Engineer: The target is a Roadblock/LAMTOR2 domain-containing protein from Thermotogae, and the site is a mostly helical surface with an adjoining loop.

Target sequence: MDKLNRDKLESIATKVESLGEDVGLLLRLADTNGRSYGSPLPAEIPELIIALAKSTRSRSSTTIGKDMVYALPVFIEGETLIVIIYGEVREDHSFRLIKHVLERSMV

Starting nanobody: DVQLQASGGGSVQAGGSLRLSCVASQNPSSFNYLGWYRQVPGSQRERVALIAEDIAIYAGSVEGRFTISRDNAKNSIYLQMNNLKPEDSAVYYCRAMSWNEYWGQGTQVTVSS

Computed backbone of the complex, before any changes:
Amino acid sequence: MDKLNRDKLESIATKVESLGEDVGLLLRLADTNGRSYGSPLPAEIPELIIALAKSTRSRSSTTIGKDMVYALPVFIEGETLIVIIYGEVREDHSFRLIKHVLERSMV
Amino acid sequence: DVQLQASGGGSVQAGGSLRLSCVASQNPSSFNYLGWYRQVPGSQRERVALIAEDIAIYAGSVEGRFTISRDNAKNSIYLQMNNLKPEDSAVYYCRAMSWNEYWGQGTQVTVSS
Repeated sequence: MDKLNRDKLESIATKVESLGEDVGLLLRLADTNGRSYGSPLPAEIPELIIALAKSTRSRSSTTIGKDMVYALPVFIEGETLIVIIYGEVREDHSFRLIKHVLERSMV
Repeated sequence: DVQLQASGGGSVQAGGSLRLSCVASQNPSSFNYLGWYRQVPGSQRERVALIAEDIAIYAGSVEGRFTISRDNAKNSIYLQMNNLKPEDSAVYYCRAMSWNEYWGQGTQVTVSS
């Protein structure tokens, strides 16, 4: 079973950030240990929302100041990764679209 | 290499409907996601709708009036535009996203009051 190396993770992060531009949300890639890839996080997030997303296999959320932040688990090439979403998401369709696109993207 | 051919634009009175079509040179299911964008002269292109499989999202200004869809057997992507308003007047572009992005040539929509 192939593990995602750093080069693949950085490539995935580029795709995540590009998808964010298209859906109108700021997206970043992290692993379940909270290590981020690609562009820097605009704000540090609590480890708790990543841990909750990992343990529940469901998105978790919090606020940082006035802003919503979500941790969305995605399963890519046999590994669980976390998409961090900065901004208000008004419809579940955005989460479903993001998850579908990233999980169906093949390396 | 991927080619997209957009059509279906035209002139219509406010409140009317148009259906845009975009024919791709390959099966739309081979792309990560597809979309329709629009642009008026002097402005940036803006997202109108995106679709991935059967999941669609829309710009707030068109939600409830526009529907994106596809017909993989005809290699086609559609935008059904109902209850058109003058502010919907623009050149509409279809887009397909994979490793690369691909754009159609655009089709003009003009909505008169």

Analyst: All structures and binding effects here are computed, not measured, and may be mistaken. Numbering is sequential along each chain, not by an antibody scheme. Substituted residues are always the binder's, and the residues they contact are the target's.

Engineer: The first trial changes Tyr33 to Val in CDR1 and Arg95 to Tyr in CDR3. Tyr33 lies against Leu19, Asp22 and Val101 and hydrogen-bonds to Asp22, which also forms a salt bridge with Arg95. Should these go into affinity maturation?

Analyst: No; they are predicted to undermine binding severely. No reliable pose emerges, possibly because target Asp22 loses two partners at once.

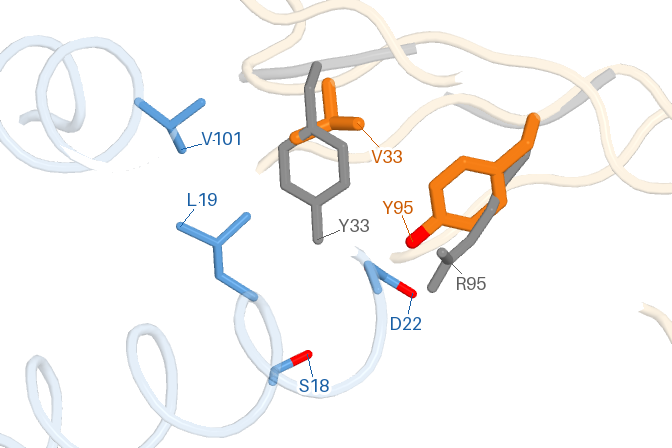
Tyr33 to Val and Arg95 to Tyr are overlaid on the reference pose, with old side chains gray, new ones orange, and target Ser18, Leu19, Asp22 and Val101 blue. Throughout, dashed lines are the polar contacts of just the one model drawn; the text goes by what most predictions agree on, which may be fewer bonds.

Engineer: Take Tyr33 to His with Ile55 to Tyr. Ile55, in CDR2, touches His93, Arg96, Leu97 and His100. Would you expect these to destabilise the complex?

Analyst: Yes, it is likely much less stable, and its geometry is uncertain. Histidine may not reach target Asp22, or tyrosine may crowd the helix.

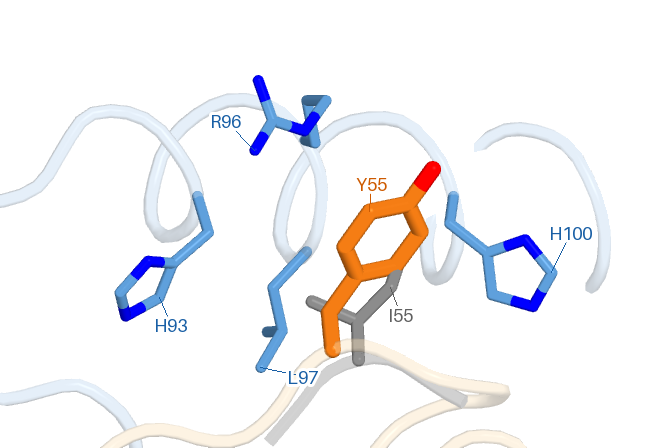
Ile55 to Tyr is shown beside target His93, Arg96, Leu97 and His100.

Engineer: In CDR2, Glu53 hydrogen-bonds to His100, and Asp54 grazes Arg96. With Glu53 to Tyr and Asp54 to Asn, would binding suffer?

Analyst: Yes, a large loss is predicted, with no dependable pose. Adding a ring and removing two negative charges near target arginines could each contribute.

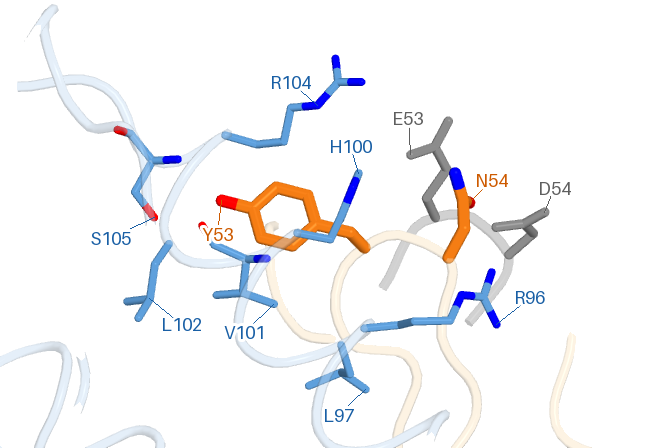
Glu53 to Tyr and Asp54 to Asn are overlaid on the reference pose near target Arg96, His100 and Arg104.

Engineer: At the same positions, is Glu53 to Tyr with Asp54 to Tyr stronger or weaker than the reference?

Analyst: Far weaker in the prediction, again without a clear pose. The shared Tyr53 is a suspect, but neither trial isolates it.

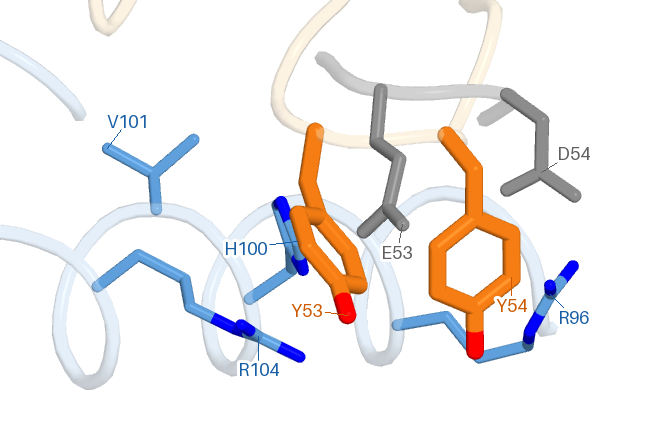
Glu53 to Tyr and Asp54 to Tyr are overlaid on the reference pose near target Arg96, His100, Val101 and Arg104.

Engineer: Now Leu50 to Trp and Ile57 to Pro, in CDR2. Leu50 contacts Asp22 and Val23; Ile57 contacts Val23, His93 and Leu97. Is binding up, down or flat?

Analyst: Predicted binding is sharply down, and the binder cannot be placed reliably. Tryptophan may be too large, and proline may distort the backbone.

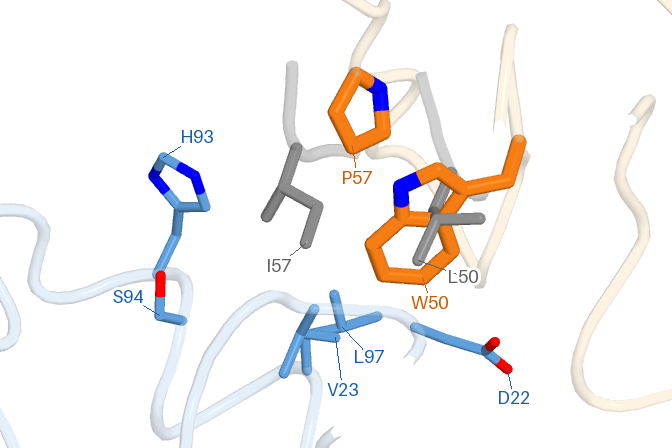
Leu50 to Trp and Ile57 to Pro appear with target Asp22, Val23, His93 and Leu97.

Engineer: CDR1's Asn32 only brushes Val101 and Ser105. Should Asn32 to Leu, Leu50 to Trp and Ile57 to His go into maturation?

Analyst: No; they are expected to weaken binding greatly. With no trustworthy pose, I can only suggest that bulk at 50 or polarity at 57 disrupts packing around target Val23.

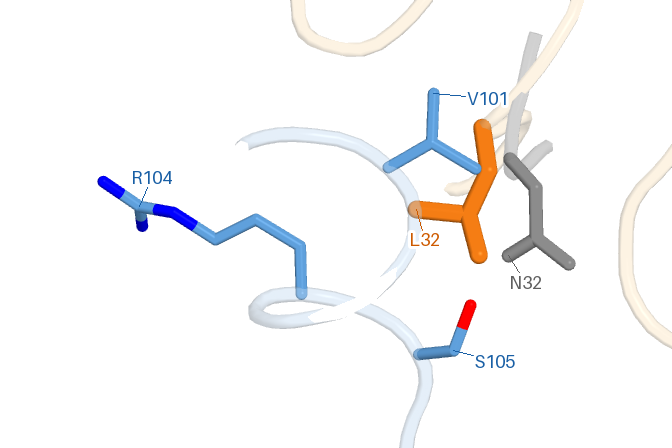
Asn32 to Leu is overlaid on the reference pose near target Val101, Arg104 and Ser105.

Engineer: Would Leu50 to Tyr and Arg95 to Ser, both replacing neighbours of target Asp22, destabilise the complex?

Analyst: Yes, the prediction is strong destabilisation, with no settled pose. Serine cannot keep the salt bridge, and tyrosine may fit poorly in leucine's space.

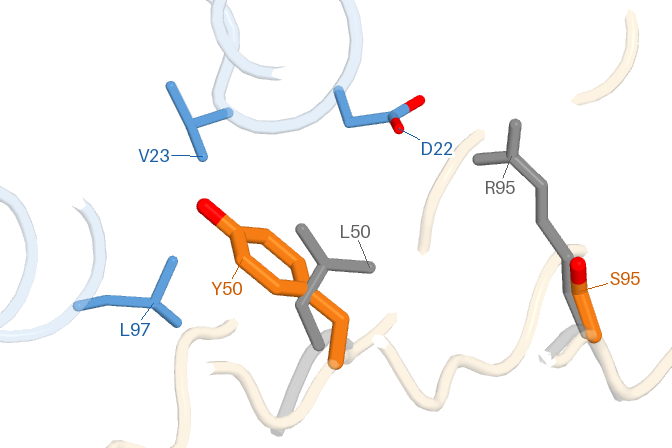
Leu50 to Tyr and Arg95 to Ser are overlaid on the reference pose near target Asp22, Val23 and Leu97.

Engineer: Tyr33 to Met and Ile57 to Leu replace a hydrogen-bond partner of Asp22 and a packing partner of Val23. Would binding suffer?

Analyst: Yes, modelled binding falls. Both new residues keep the same packing partners, but the hydrogen bond disappears. Binder Ile55 also loses His100, while binder Trp99 gains Ser105 and Met106. The tyrosine hydroxyl probably matters, though Leu57 may share the blame.

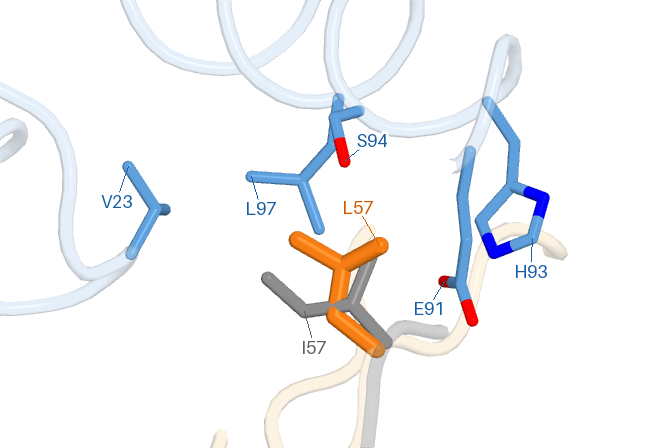
Ile57 to Leu is shown with target Val23, His93, Ser94 and Leu97.

Engineer: Asn32 to Asp alters a marginal contact, and Glu53 to Gly removes the side chain bonded to His100. Stronger or weaker?

Analyst: Stronger, as predicted, so this becomes the reference. Asp32 forms a salt bridge with Lys15 and touches Ser105, while Gly53 hardly meets His100. Binder Arg47 gains a hydrogen bond to Val23's backbone, and binder Trp99 leaves Lys15. Charge pairing or a more flexible CDR2 could explain the gain.

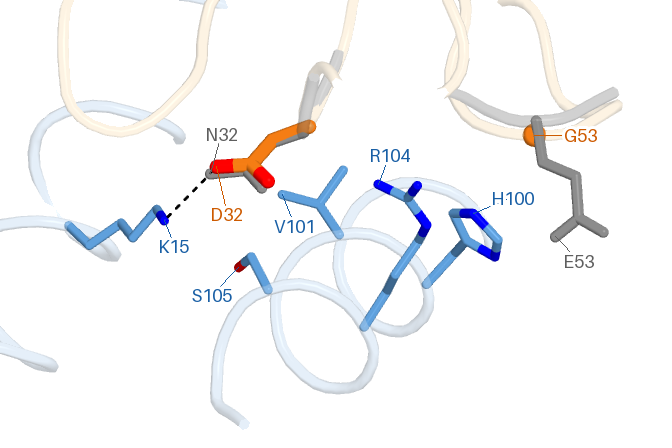
Asn32 to Asp and Glu53 to Gly appear with target Lys15, His100 and Ser105.

Engineer: Consider Phe31 to Glu in CDR1 and Ala52 to Val in CDR2. Phe31's backbone hydrogen-bonds to Arg104, and Ala52 rests on Leu97. Up, down or flat?

Analyst: Computed binding is far down. Glu31 adds a salt bridge with Arg104 and Val52 reaches His100 and Val101, but binder Asp32 loses Lys15 and Ser105. Valine may push the loops out of position despite the added contacts.

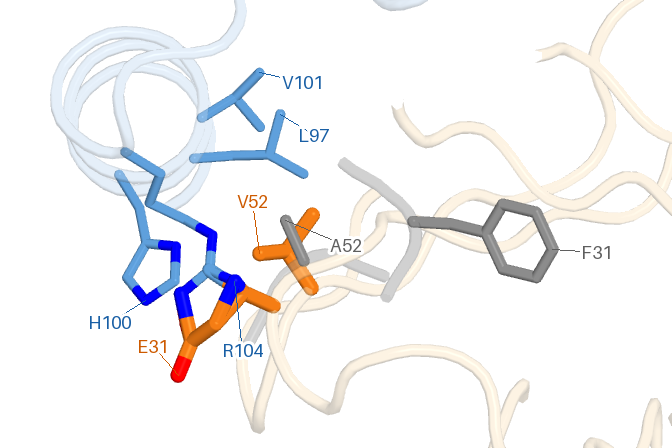
Phe31 to Glu and Ala52 to Val appear with target Leu97, His100, Val101 and Arg104.

Engineer: In CDR3, binder Met97 has no lasting contact and Ser98 skims Lys15. Should Met97 to Lys and Ser98 to Gly go into maturation?

Analyst: Yes; they are predicted to boost binding, and both join the reference. Lys97 just reaches Ser18, Gly98 makes no stable contact, and binder Asp32's salt bridge drops out. The contacts don't explain this gain.

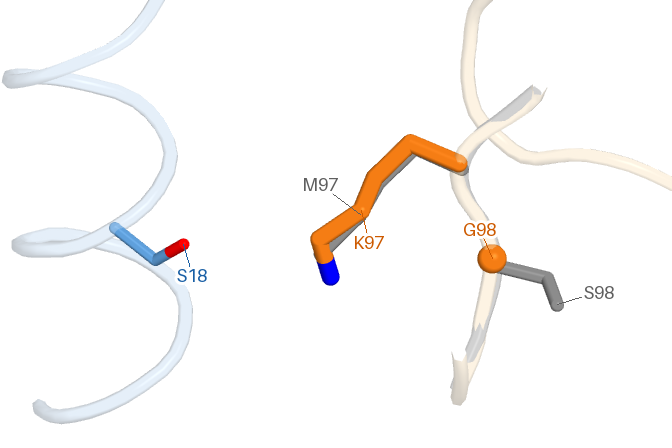
Met97 to Lys and Ser98 to Gly are shown near target Ser18.

Engineer: Next come Asp32 to Thr, Leu50 to Gly and Lys97 to Arg. Here Asp32 grazes Val101 and Arg104, Leu50 covers Asp22 and Val23, and Lys97 brushes Ser18. Would these destabilise the complex?

Analyst: Yes, likely by a lot. Thr32 packs against Val101, Arg104 and Ser105, and Arg97 bonds to Ser18, Asp22 and Lys15's backbone. However, Gly50 loses contact, binder Tyr33 loses Leu19 and its Asp22 hydrogen bond, and binder Phe31 loses its Arg104 bond. The new contacts apparently cannot replace the old.

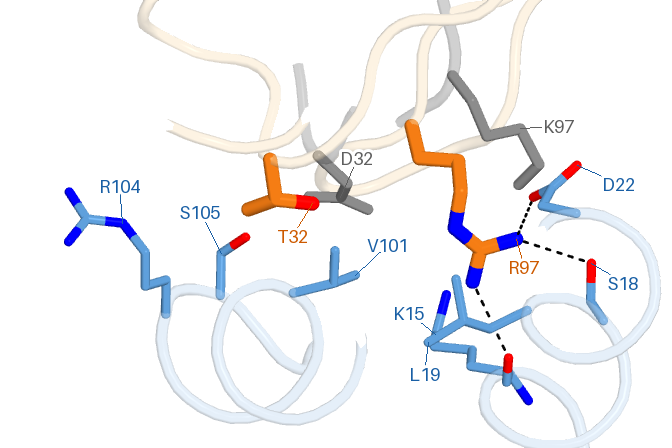
Asp32 to Thr and Lys97 to Arg appear with target Lys15, Ser18, Asp22, Val101 and Arg104.

Engineer: The backbones of binder Ser29 and Ala56 hydrogen-bond to Arg104 and His93 respectively, and CDR3's Trp99 again leans on Lys15. With Ser29 to Asn, Ala56 to Gly and Trp99 to Asp, would binding suffer?

Analyst: No, predicted binding improves, making this the reference. Asn29 keeps its bond, Gly56 only grazes His93, Asp99 has no persistent contact, and binder Gly53 loses a backbone bond to His100. The contacts offer no explanation, though negative charge near target Lys15 might help.

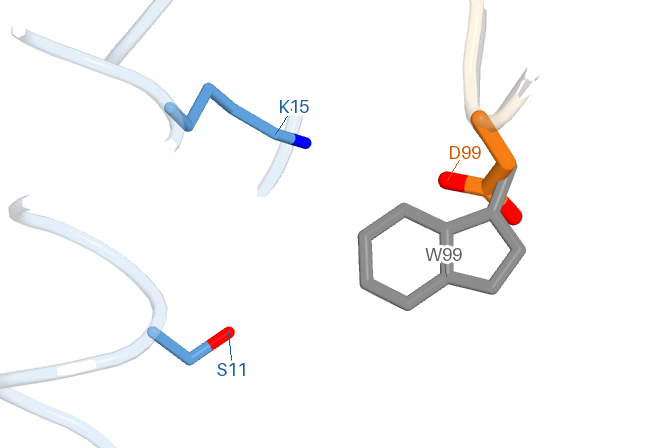
Trp99 to Asp is shown near target Ser11 and Lys15.

Engineer: Gly53 scarcely touches His100, while Ile57 sits against Val23, His93 and Leu97. Is Gly53 to Asp with Ile57 to Leu stronger or weaker?

Analyst: Weaker, by prediction, although Asp53 packs against His100 and Leu57 adds Ser94. Both Leu57 variants lose ground, so isoleucine's shape may fit better, but giving up glycine's flexibility could also cost.

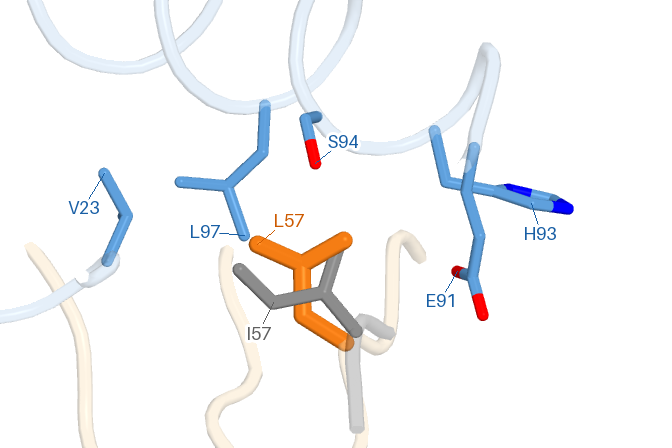
Ile57 to Leu appears with target Val23, Glu91, His93, Ser94 and Leu97.

Engineer: Within CDR2, take Leu50 to Ile, Ile51 to Arg and Gly56 to Phe. Leu50 contacts Asp22 and Val23; the others brush Leu97 and His93 respectively. Up, down or flat?

Analyst: Expected binding is steeply down. Ile50 loses Val23, Arg51 holds no contact, and Phe56 merely skims His93, while binder Ile57 trades His93 for Ser94. Disturbed hydrophobic packing is a plausible cause.

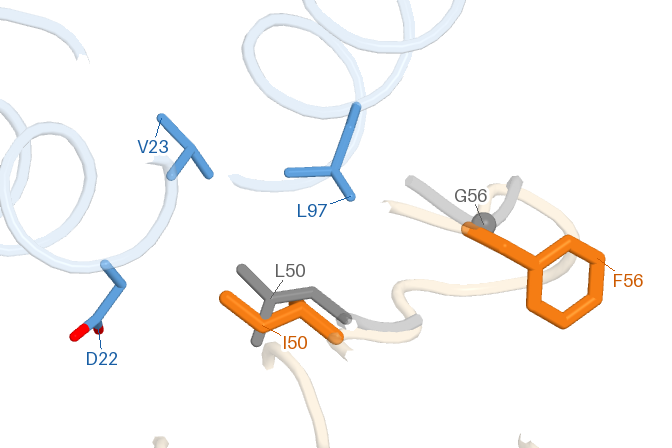
Leu50 to Ile and Gly56 to Phe appear with target Asp22, Val23 and Leu97.

Engineer: Leu50 to Phe, Gly56 to Ala and Arg95 to Thr change two of those positions plus Asp22's salt-bridge partner. Should they go into maturation?

Analyst: No; they are predicted to undermine binding. Phe50 misses Val23, Ala56 only brushes His93, and Thr95 loses the bridge. Binder framework residues Tyr37 and Arg47 gain contacts around Asp22 and Val23, seemingly too little to compensate.

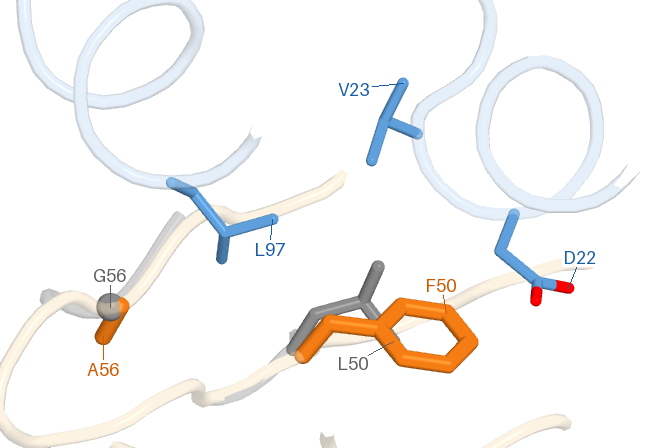
Leu50 to Phe and Gly56 to Ala appear with target Asp22, Val23 and Leu97.

Engineer: In the current reference, Asn29's backbone bonds to Arg104 and Asp32 again pairs with Lys15. Would Asn29 to Ser and Asp32 to Leu destabilise the complex?

Analyst: Yes, it is likely destabilised. Ser29 keeps the backbone bond, while Leu32 swaps the salt bridge for contact with Ser105. The lost charge is the likelier cause, though it isn't isolated.

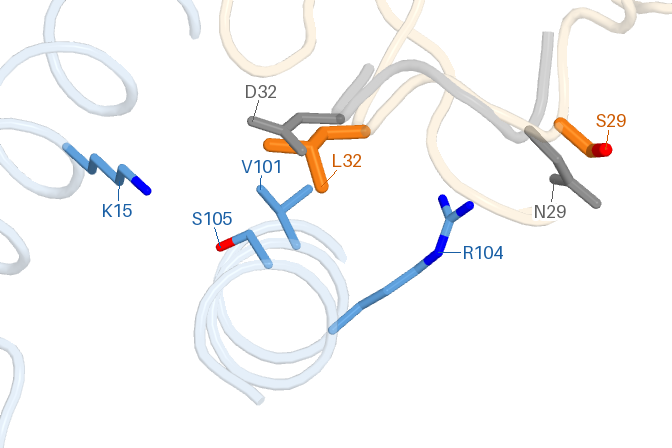
Asn29 to Ser and Asp32 to Leu appear with target Lys15, Arg104 and Ser105.

Engineer: Asp32 to Arg, Tyr33 to Arg and Ile55 to Asn replace partners of Lys15, Asp22 and Leu97 respectively. Would binding suffer?

Analyst: Yes, predicted binding suffers heavily, and no credible pose emerges. Arg32 may repel target Lys15, while the other substitutions probably sacrifice hydrophobic packing.

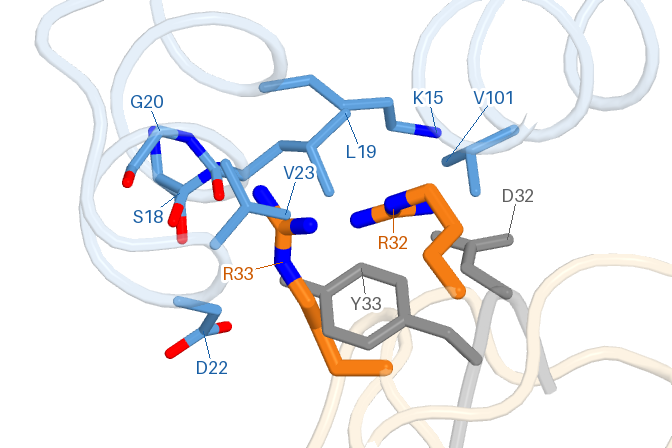
Asp32 to Arg and Tyr33 to Arg are overlaid on the reference pose near target Lys15, Leu19, Asp22 and Val101.

Engineer: Which design is best overall?

Analyst: The one carrying Ser29 to Asn, Asn32 to Asp, Glu53 to Gly, Ala56 to Gly, Met97 to Lys, Ser98 to Gly and Trp99 to Asp. It is predicted to bind far better than the start, with a confidently modelled interface.

Final sequence: DVQLQASGGGSVQAGGSLRLSCVASQNPNSFDYLGWYRQVPGSQRERVALIAGDIGIYAGSVEGRFTISRDNAKNSIYLQMNNLKPEDSAVYYCRAKGDNEYWGQGTQVTVSS

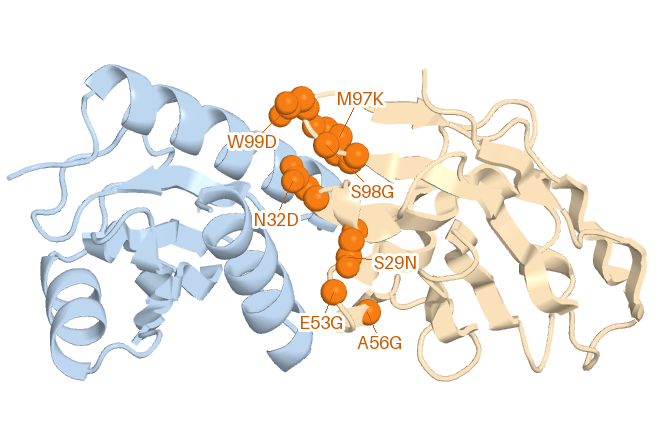
The final complex shows the target in pale blue and the binder in pale orange, with side chains that differ from the start as orange spheres.

Engineer: What does this target want from a binder?

Analyst: The predictions favor surrounding target Asp22 with polar partners: the binder's Tyr33 hydroxyl, an Arg95 salt bridge and Arg47 bonding to the backbone. Beside them, binder Leu50, Ala52, Ile55 and Ile57 supply aliphatic packing across target Val23 and Leu97. At the edge, the CDR1 backbone holds target Arg104, and an acidic residue at binder position 32 suits target Lys15, although that bridge comes and goes.

They also favor glycine at binder positions 53, 56 and 98, with Lys97 and Asp99, but these arrive in groups, so none earns individual credit. They argue against resizing or reshaping the aliphatic residues, putting aromatic rings into CDR2 and taking partners from target Asp22, even when new contacts appear elsewhere.